Student: An aspartate sits on a strand at this site, close to a methionine, on a LuxR family transcriptional regulator from Legionella. What suits a charge beside a greasy patch?

The target sequence is: MKTEELLLLNHLEHLFELASVNVYSKDIKGCFMSSNQTMLEVNNIPSEQDILGATDYDLAWKEQAPALIKNDQEVIQTNKAKTYIEPVWLNGEQLHCYISHKRPLRTSLGKVIGVFGLSFLLEDENSFINTVNEITALSNSNLSKQIQDVGEQPFLRGRHLTKRQMDCLYYLVKGMTIKQIANTLNLSPKTVEHYLDAVKVKLKCRNRTELITTALQMPAIREQL

The starting nanobody, numbered sequentially like the target, is: QVQLQESGGGLVQPGGSLRLSCAASGLTRGNYVMGWFRQAPGKEREFVAMIIWTSGTTDYADSVKGRFTISRDNGKNTVYLQMDSLKPEDTAVYYCAAIRGFTGDVDIPEGYASWGQGTQVTVSS

Predicted structure:
Amino acid sequence: MKTEELLLLNHLEHLFELASVNVYSKDIKGCFMSSNQTMLEVNNIPSEQDILGATDYDLAWKEQAPALIKNDQEVIQTNKAKTYIEPVWLNGEQLHCYISHKRPLRTSLGKVIGVFGLSFLLEDENSFINTVNEITALSNSNLSKQIQDVGEQPFLRGRHLTKRQMDCLYYLVKGMTIKQIANTLNLSPKTVEHYLDAVKVKLKCRNRTELITTALQMPAIREQL
Amino acid sequence: QVQLQESGGGLVQPGGSLRLSCAASGLTRGNYVMGWFRQAPGKEREFVAMIIWTSGTTDYADSVKGRFTISRDNGKNTVYLQMDSLKPEDTAVYYCAAIRGFTGDVDIPEGYASWGQGTQVTVSS
């Protein structure tokens, strides 16, 4: 292997860990065959040996496992790589959005045996964009702009909301009053107002109409309506 | 550590059948790739068949497709190679191999961490 190729491989490994990229593979039944350190840390798993044979139902994002597995199966069945936006709840408190690139995992004989995936979290988009800019400066690419544009889509704006903030927003979109939301969530009306004020700040909405319009474009809200 | 023991080799006439077994001990919870390889005199070890333990997904070298079947018995931690319509060209030492997790290439010997001692299969009239 040439010195330049060794240097590039070392940069890629370093880049994946700096950018917090999950790297993994699964068989056709969704059982993990490999995972990198980033994936283990996000899911509080001590070692790769402990994730082998597990599925997404065993991970921190287990509530979204059906949607993640559906995407995996699409890649396996079509035998074509595809990129997805995969929103998940981590630890039940915040919505996080992953950009996930998935491709069929094949033997050298061409048999599809599973899926290989790379995923990265948009929660840290500035750090990731800076890292990608360093790579694209080496490769003369405009990938960083495309990633930034994806991160500014209305349906990704909710990725910084806590679960309680998202619940308040959901019931507001359904037409509930502050008092009704408070009763439903077992909170005070003042607490609900605080959560919705924080939501307006995080979503950069000036009024209730903008808040509702923005919320209707968020997958986590739309899927529950 | 995974330890592998092959059995079932022997002498058989062309067109005959043999069933090889690979008993695995030391398997822990996880996902494994199990493979059969063979080595004829004067040749390198070549891929025959593989199976992914949890999914049951199999693949075969072109030279054995339709004649050989790899399978597993979860209760006995055993992998089988059913060899039908045997030819003189199938004469070799057959090796069982295993790896825990994914290593990239599952159809080359370098993709496996554990190996059995081998069992001789001879196809001759």

Tutor: That is the target's Asp27, near Met33. All structures and binding changes here are computational predictions, not observations. Each trial is compared with the parent sequence, the best design so far.

Student: What does replacing the binder's aspartate 105 to threonine do, in CDR3?

Tutor: Predicted affinity is essentially unchanged, so the parent sequence stays. The aspartate has no stable contact, and threonine only grazes the target's Ser108.

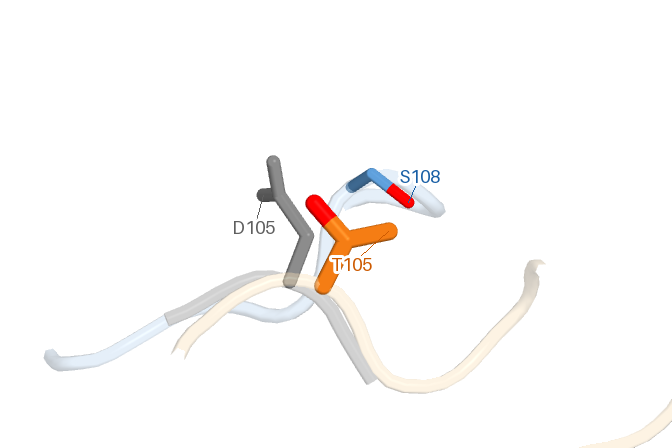
Aspartate 105 to threonine beside target Ser108, with the old side chain gray, the new one orange and target residues blue. Dashes in these pictures mark polar contacts in a single prediction; the text counts only contacts that most of the models share.

Student: And glycine 56 to aspartate in CDR2, with glycine 104 to serine in CDR3?

Tutor: The predicted effect is positive, and both are kept. Neither glycine holds a steady contact. Now Asp56 brushes the target's Lys29, while the Ser104 backbone hydrogen-bonds to its Ser108. That may steady CDR3, but neither replacement is tested alone.

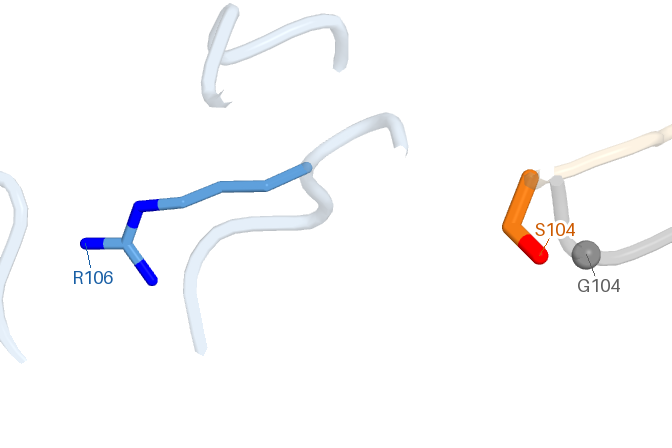
Glycine 104 to serine, with target Arg106.

Student: What about threonine 54 to isoleucine, in CDR2?

Tutor: Predicted affinity rises, and this becomes the parent sequence. Threonine hydrogen-bonds to the target's Asp27 and rests against Cys31. With isoleucine the pose shifts: it lies against the target's Leu52 and Gly53, while binder Ser55 picks up a bond to Asp27. Plausibly, the binder gains nonpolar contact while the aspartate stays partnered.

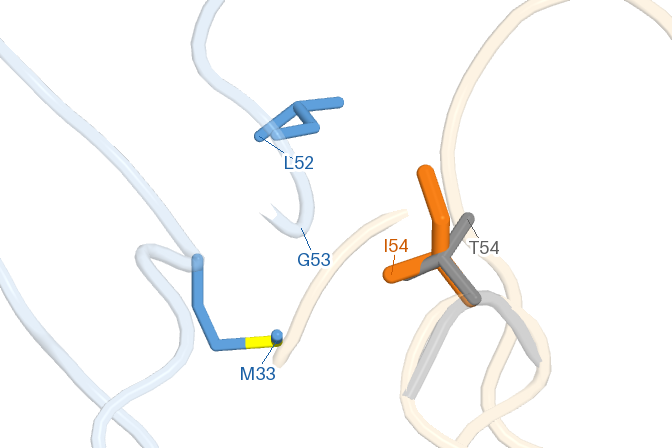
Threonine 54 to isoleucine, with the old binder laid onto the new pose beside target Met33, Leu52 and Gly53.

Student: Then isoleucine 54 to methionine, with phenylalanine 102 to isoleucine in CDR3?

Tutor: Here the predicted effect is negative. Met54 trades the target's Leu52 for Cys31. Ile102 keeps the target's Met33, adding a backbone hydrogen bond, but lacks the ring's reach to Leu105 and Ile113. The pose shifts, and binder Ser55 loses its hydrogen bonds. Either replacement could be responsible.

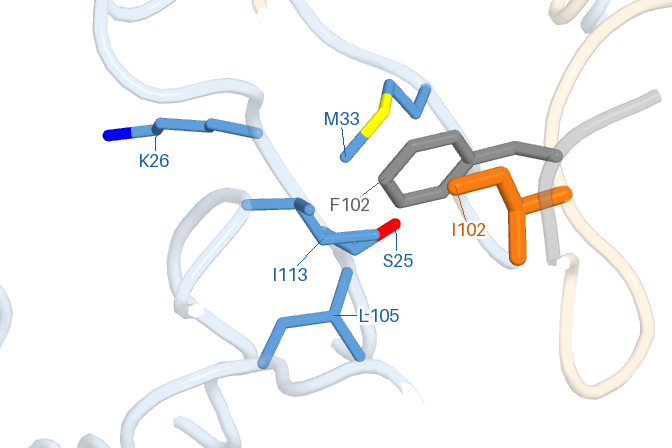
Phenylalanine 102 to isoleucine, with target Met33, Leu105 and Ile113.

Student: How do isoleucine 52 to arginine and aspartate 59 to tyrosine fare, both in CDR2?

Tutor: Predicted affinity falls steeply, and no reliable pose emerges. In the parent sequence, Ile52 lies against the target's Asp27 and Met33, and Asp59 forms a salt bridge with its Lys111. Arginine may be too long and polar for that spot, though the pair leaves the cause open.

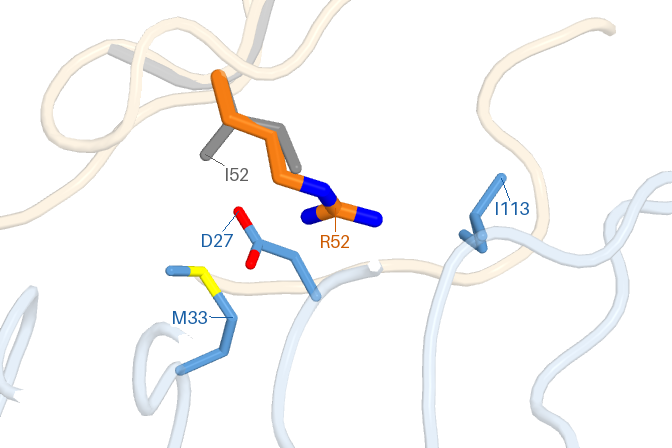
Isoleucine 52 to arginine, laid onto the parent pose beside target Asp27, Met33 and Ile113.

Student: What happens with phenylalanine 102 to glycine?

Tutor: The predicted effect is strongly negative, with no dependable placement. The ring covers the target's Met33, Leu105 and Ile113. Glycine has no side chain to bury there, which suggests that this hydrophobic contact anchors the binder.

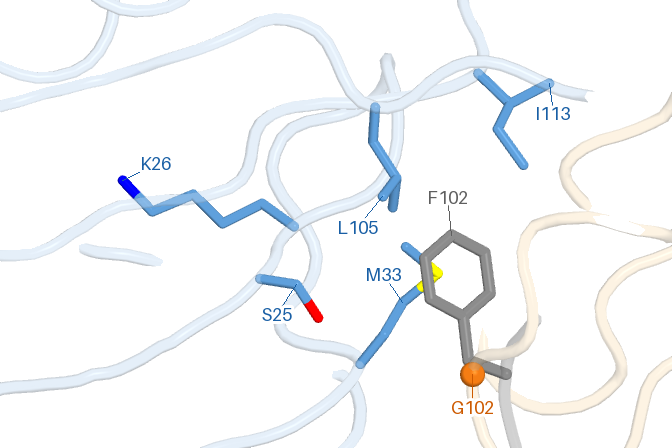
Phenylalanine 102 to glycine, with target Met33, Leu105 and Ile113.

Student: And glycine 30 to leucine in CDR1, with aspartate 107 to proline in CDR3?

Tutor: There is a large fall in predicted affinity, and the pose becomes uncertain. Gly30's backbone normally bonds to the target's Gln49, while Asp107 bonds to its Thr107 and the backbone of Ser108 and Leu109. Proline's side chain cannot accept those bonds, and leucine might strain CDR1. Their shares are unknown.

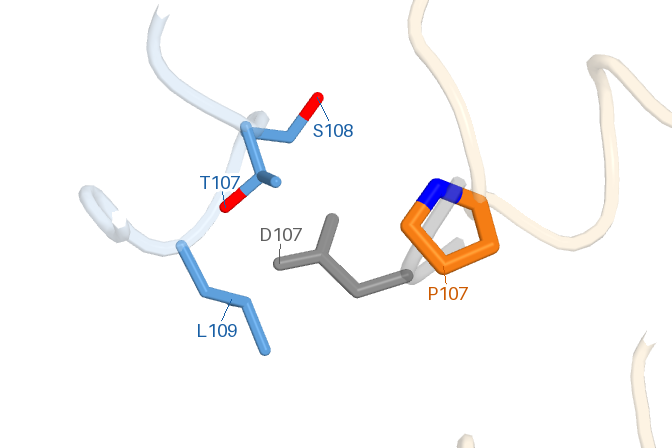
Aspartate 107 to proline, laid onto the parent pose beside target Thr107, Ser108 and Leu109.

Student: What does isoleucine 52 to glutamine do?

Tutor: Predicted affinity falls sharply. Glutamine only skims the target's Asp27 and Met33, where isoleucine fits closely, and contacts gained elsewhere do not compensate. Together with the arginine trial, this suggests a need for a compact hydrophobic side chain, despite the nearby charge.

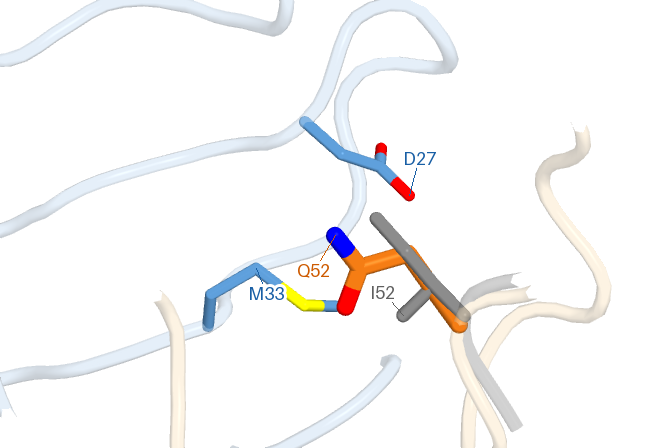
Isoleucine 52 to glutamine, with target Asp27 and Met33.

Student: How about isoleucine 54 to asparagine, with threonine 57 to tryptophan in CDR2?

Tutor: The predicted effect is heavily negative, leaving no trustworthy pose. Asparagine removes the nonpolar group facing the target's Leu52 and Gly53. Tryptophan replaces a small residue that hydrogen-bonds to its Asp27 and touches Ile28. Lost packing, a lost bond or crowding could each contribute.

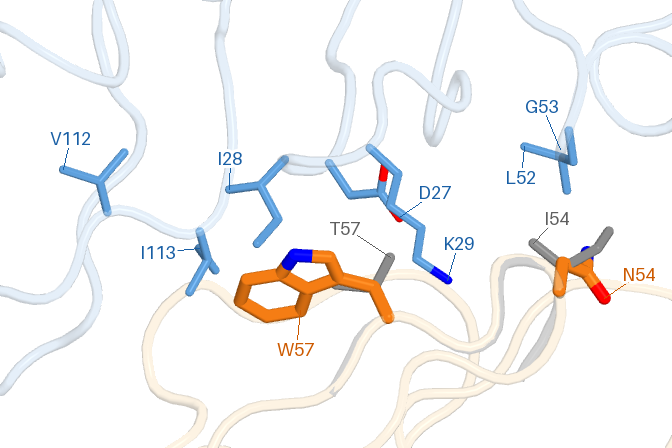
Threonine 57 to tryptophan and isoleucine 54 to asparagine, laid onto the parent pose beside target Asp27, Ile28, Leu52 and Gly53.

Student: And aspartate 56 to phenylalanine, with serine 104 to tryptophan?

Tutor: Predicted affinity falls. Phe56 merely brushes the target's Lys29, as aspartate does. Ser104 touches the target only lightly in the current pose, whereas Trp104 settles against its Leu105 and Ile113. These contacts do not explain the decline.

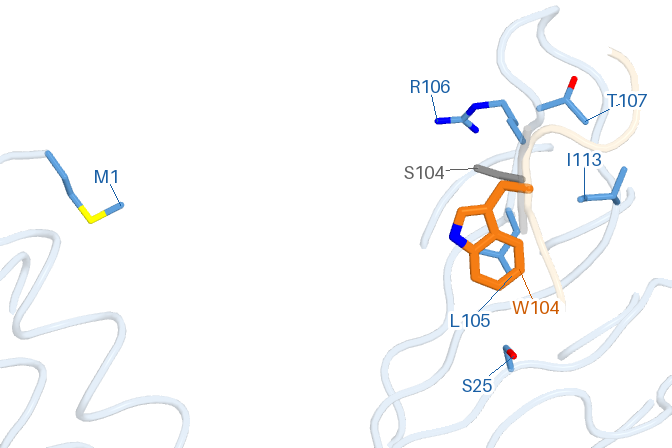
Serine 104 to tryptophan, with target Leu105, Arg106 and Ile113.

Student: What of asparagine 31 to phenylalanine in CDR1, with isoleucine 54 to threonine?

Tutor: The predicted effect is very negative, and the binder has no settled pose. Asn31 only grazes the target's Met33 and Leu52. Reverting position 54 gives up isoleucine's packing, but the earlier threonine design still has a defined pose, so the added ring probably disrupts the fit.

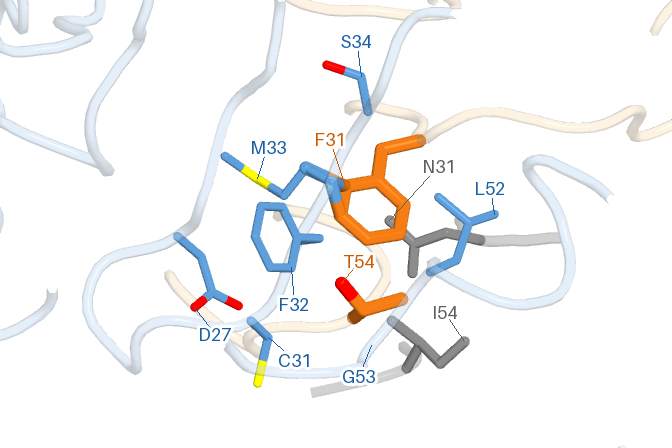
Isoleucine 54 to threonine and asparagine 31 to phenylalanine, with target Asp27, Met33, Leu52 and Gly53.

Student: What about serine 104 to tyrosine, with aspartate 107 to leucine?

Tutor: Predicted affinity falls a long way, again without a credible pose. Leucine resembles aspartate in shape but cannot accept hydrogen bonds from the target's Thr107 to Leu109 loop. Tyrosine's bulk, replacing a lightly touching serine, may also matter.

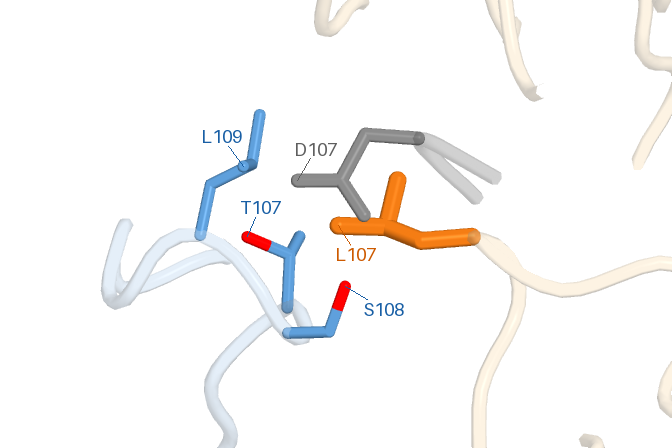
Aspartate 107 to leucine, with target Thr107, Ser108 and Leu109.

Student: And aspartate 107 to glutamate?

Tutor: The predicted effect is strongly negative, and the placement is unresolved. The charge is the same, so the extra carbon presumably carries the carboxylate out of position for that target loop. All the replacements here fit a need for both the right chemistry and the right length.

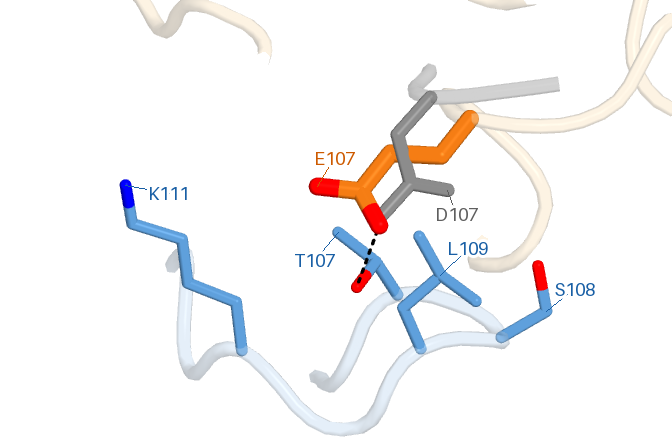
Aspartate 107 to glutamate, with target Thr107, Ser108, Leu109 and Lys111.

Student: How do threonine 57 to tyrosine and aspartate 59 to tyrosine fare?

Tutor: Predicted affinity falls. Tyr57 lies against the target's Ile28, Lys29 and Ile113 but loses threonine's bond to Asp27. Tyr59 still touches its Lys111, without the salt bridge. Either loss might count.

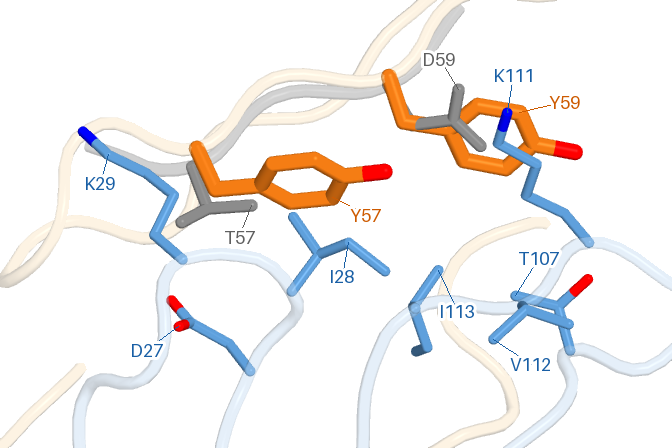
Threonine 57 to tyrosine and aspartate 59 to tyrosine, with target Asp27, Ile28, Lys29 and Lys111.

Student: And aspartate 59 to tyrosine, with glycine 111 to serine in CDR3?

Tutor: The predicted effect is positive, and both are kept. Tyr59 exchanges the salt bridge for packing against the target's Thr107 and Lys111. Binder position 111 has no stable contact before or after. Elsewhere, binder Ser104 gains a bond to the backbone of target Arg106. The credit cannot be divided, but tyrosine is evidently tolerated, pointing suspicion toward Arg52 and Tyr57 in the earlier pairs.

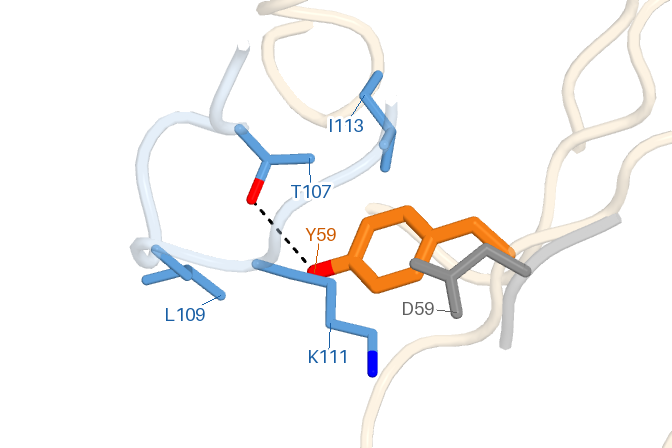
Aspartate 59 to tyrosine, with target Thr107, Leu109, Lys111 and Ile113.

Student: Which design is best overall?

Tutor: That one, carrying Ile54, Asp56, Tyr59, Ser104 and Ser111. Its predicted affinity is far above the starting design's, and its modelled interface is confident.

Its sequence is: QVQLQESGGGLVQPGGSLRLSCAASGLTRGNYVMGWFRQAPGKEREFVAMIIWISDTTYYADSVKGRFTISRDNGKNTVYLQMDSLKPEDTAVYYCAAIRGFTSDVDIPESYASWGQGTQVTVSS

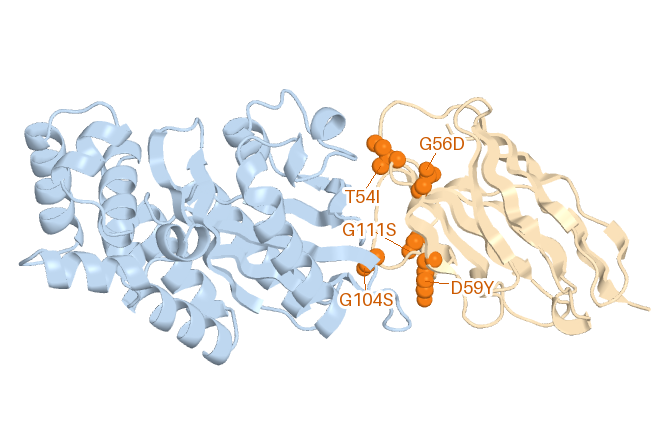
The final complex, target pale blue and binder pale orange, with side chains that differ from the start as orange spheres.

Student: So what does this target want from a binder?

Tutor: The predictions favor hydrophobic side chains at three binder positions: Ile52 against the target's Met33, Phe102 over its Met33 and Ile113, and Ile54 against its Leu52 and Gly53. They favor small hydroxyl groups, binder Ser55 and Thr57, as partners for target Asp27, and the short carboxylate of binder Asp107 for the target's Thr107 to Leu109 loop. Tyrosine is accommodated at binder position 59, so a salt bridge to target Lys111 appears dispensable.

They argue against long polar residues at binder position 52, removing the ring at 102, and even lengthening Asp107. Aromatics at 31, 57 and 104 also look risky, although those come from paired replacements.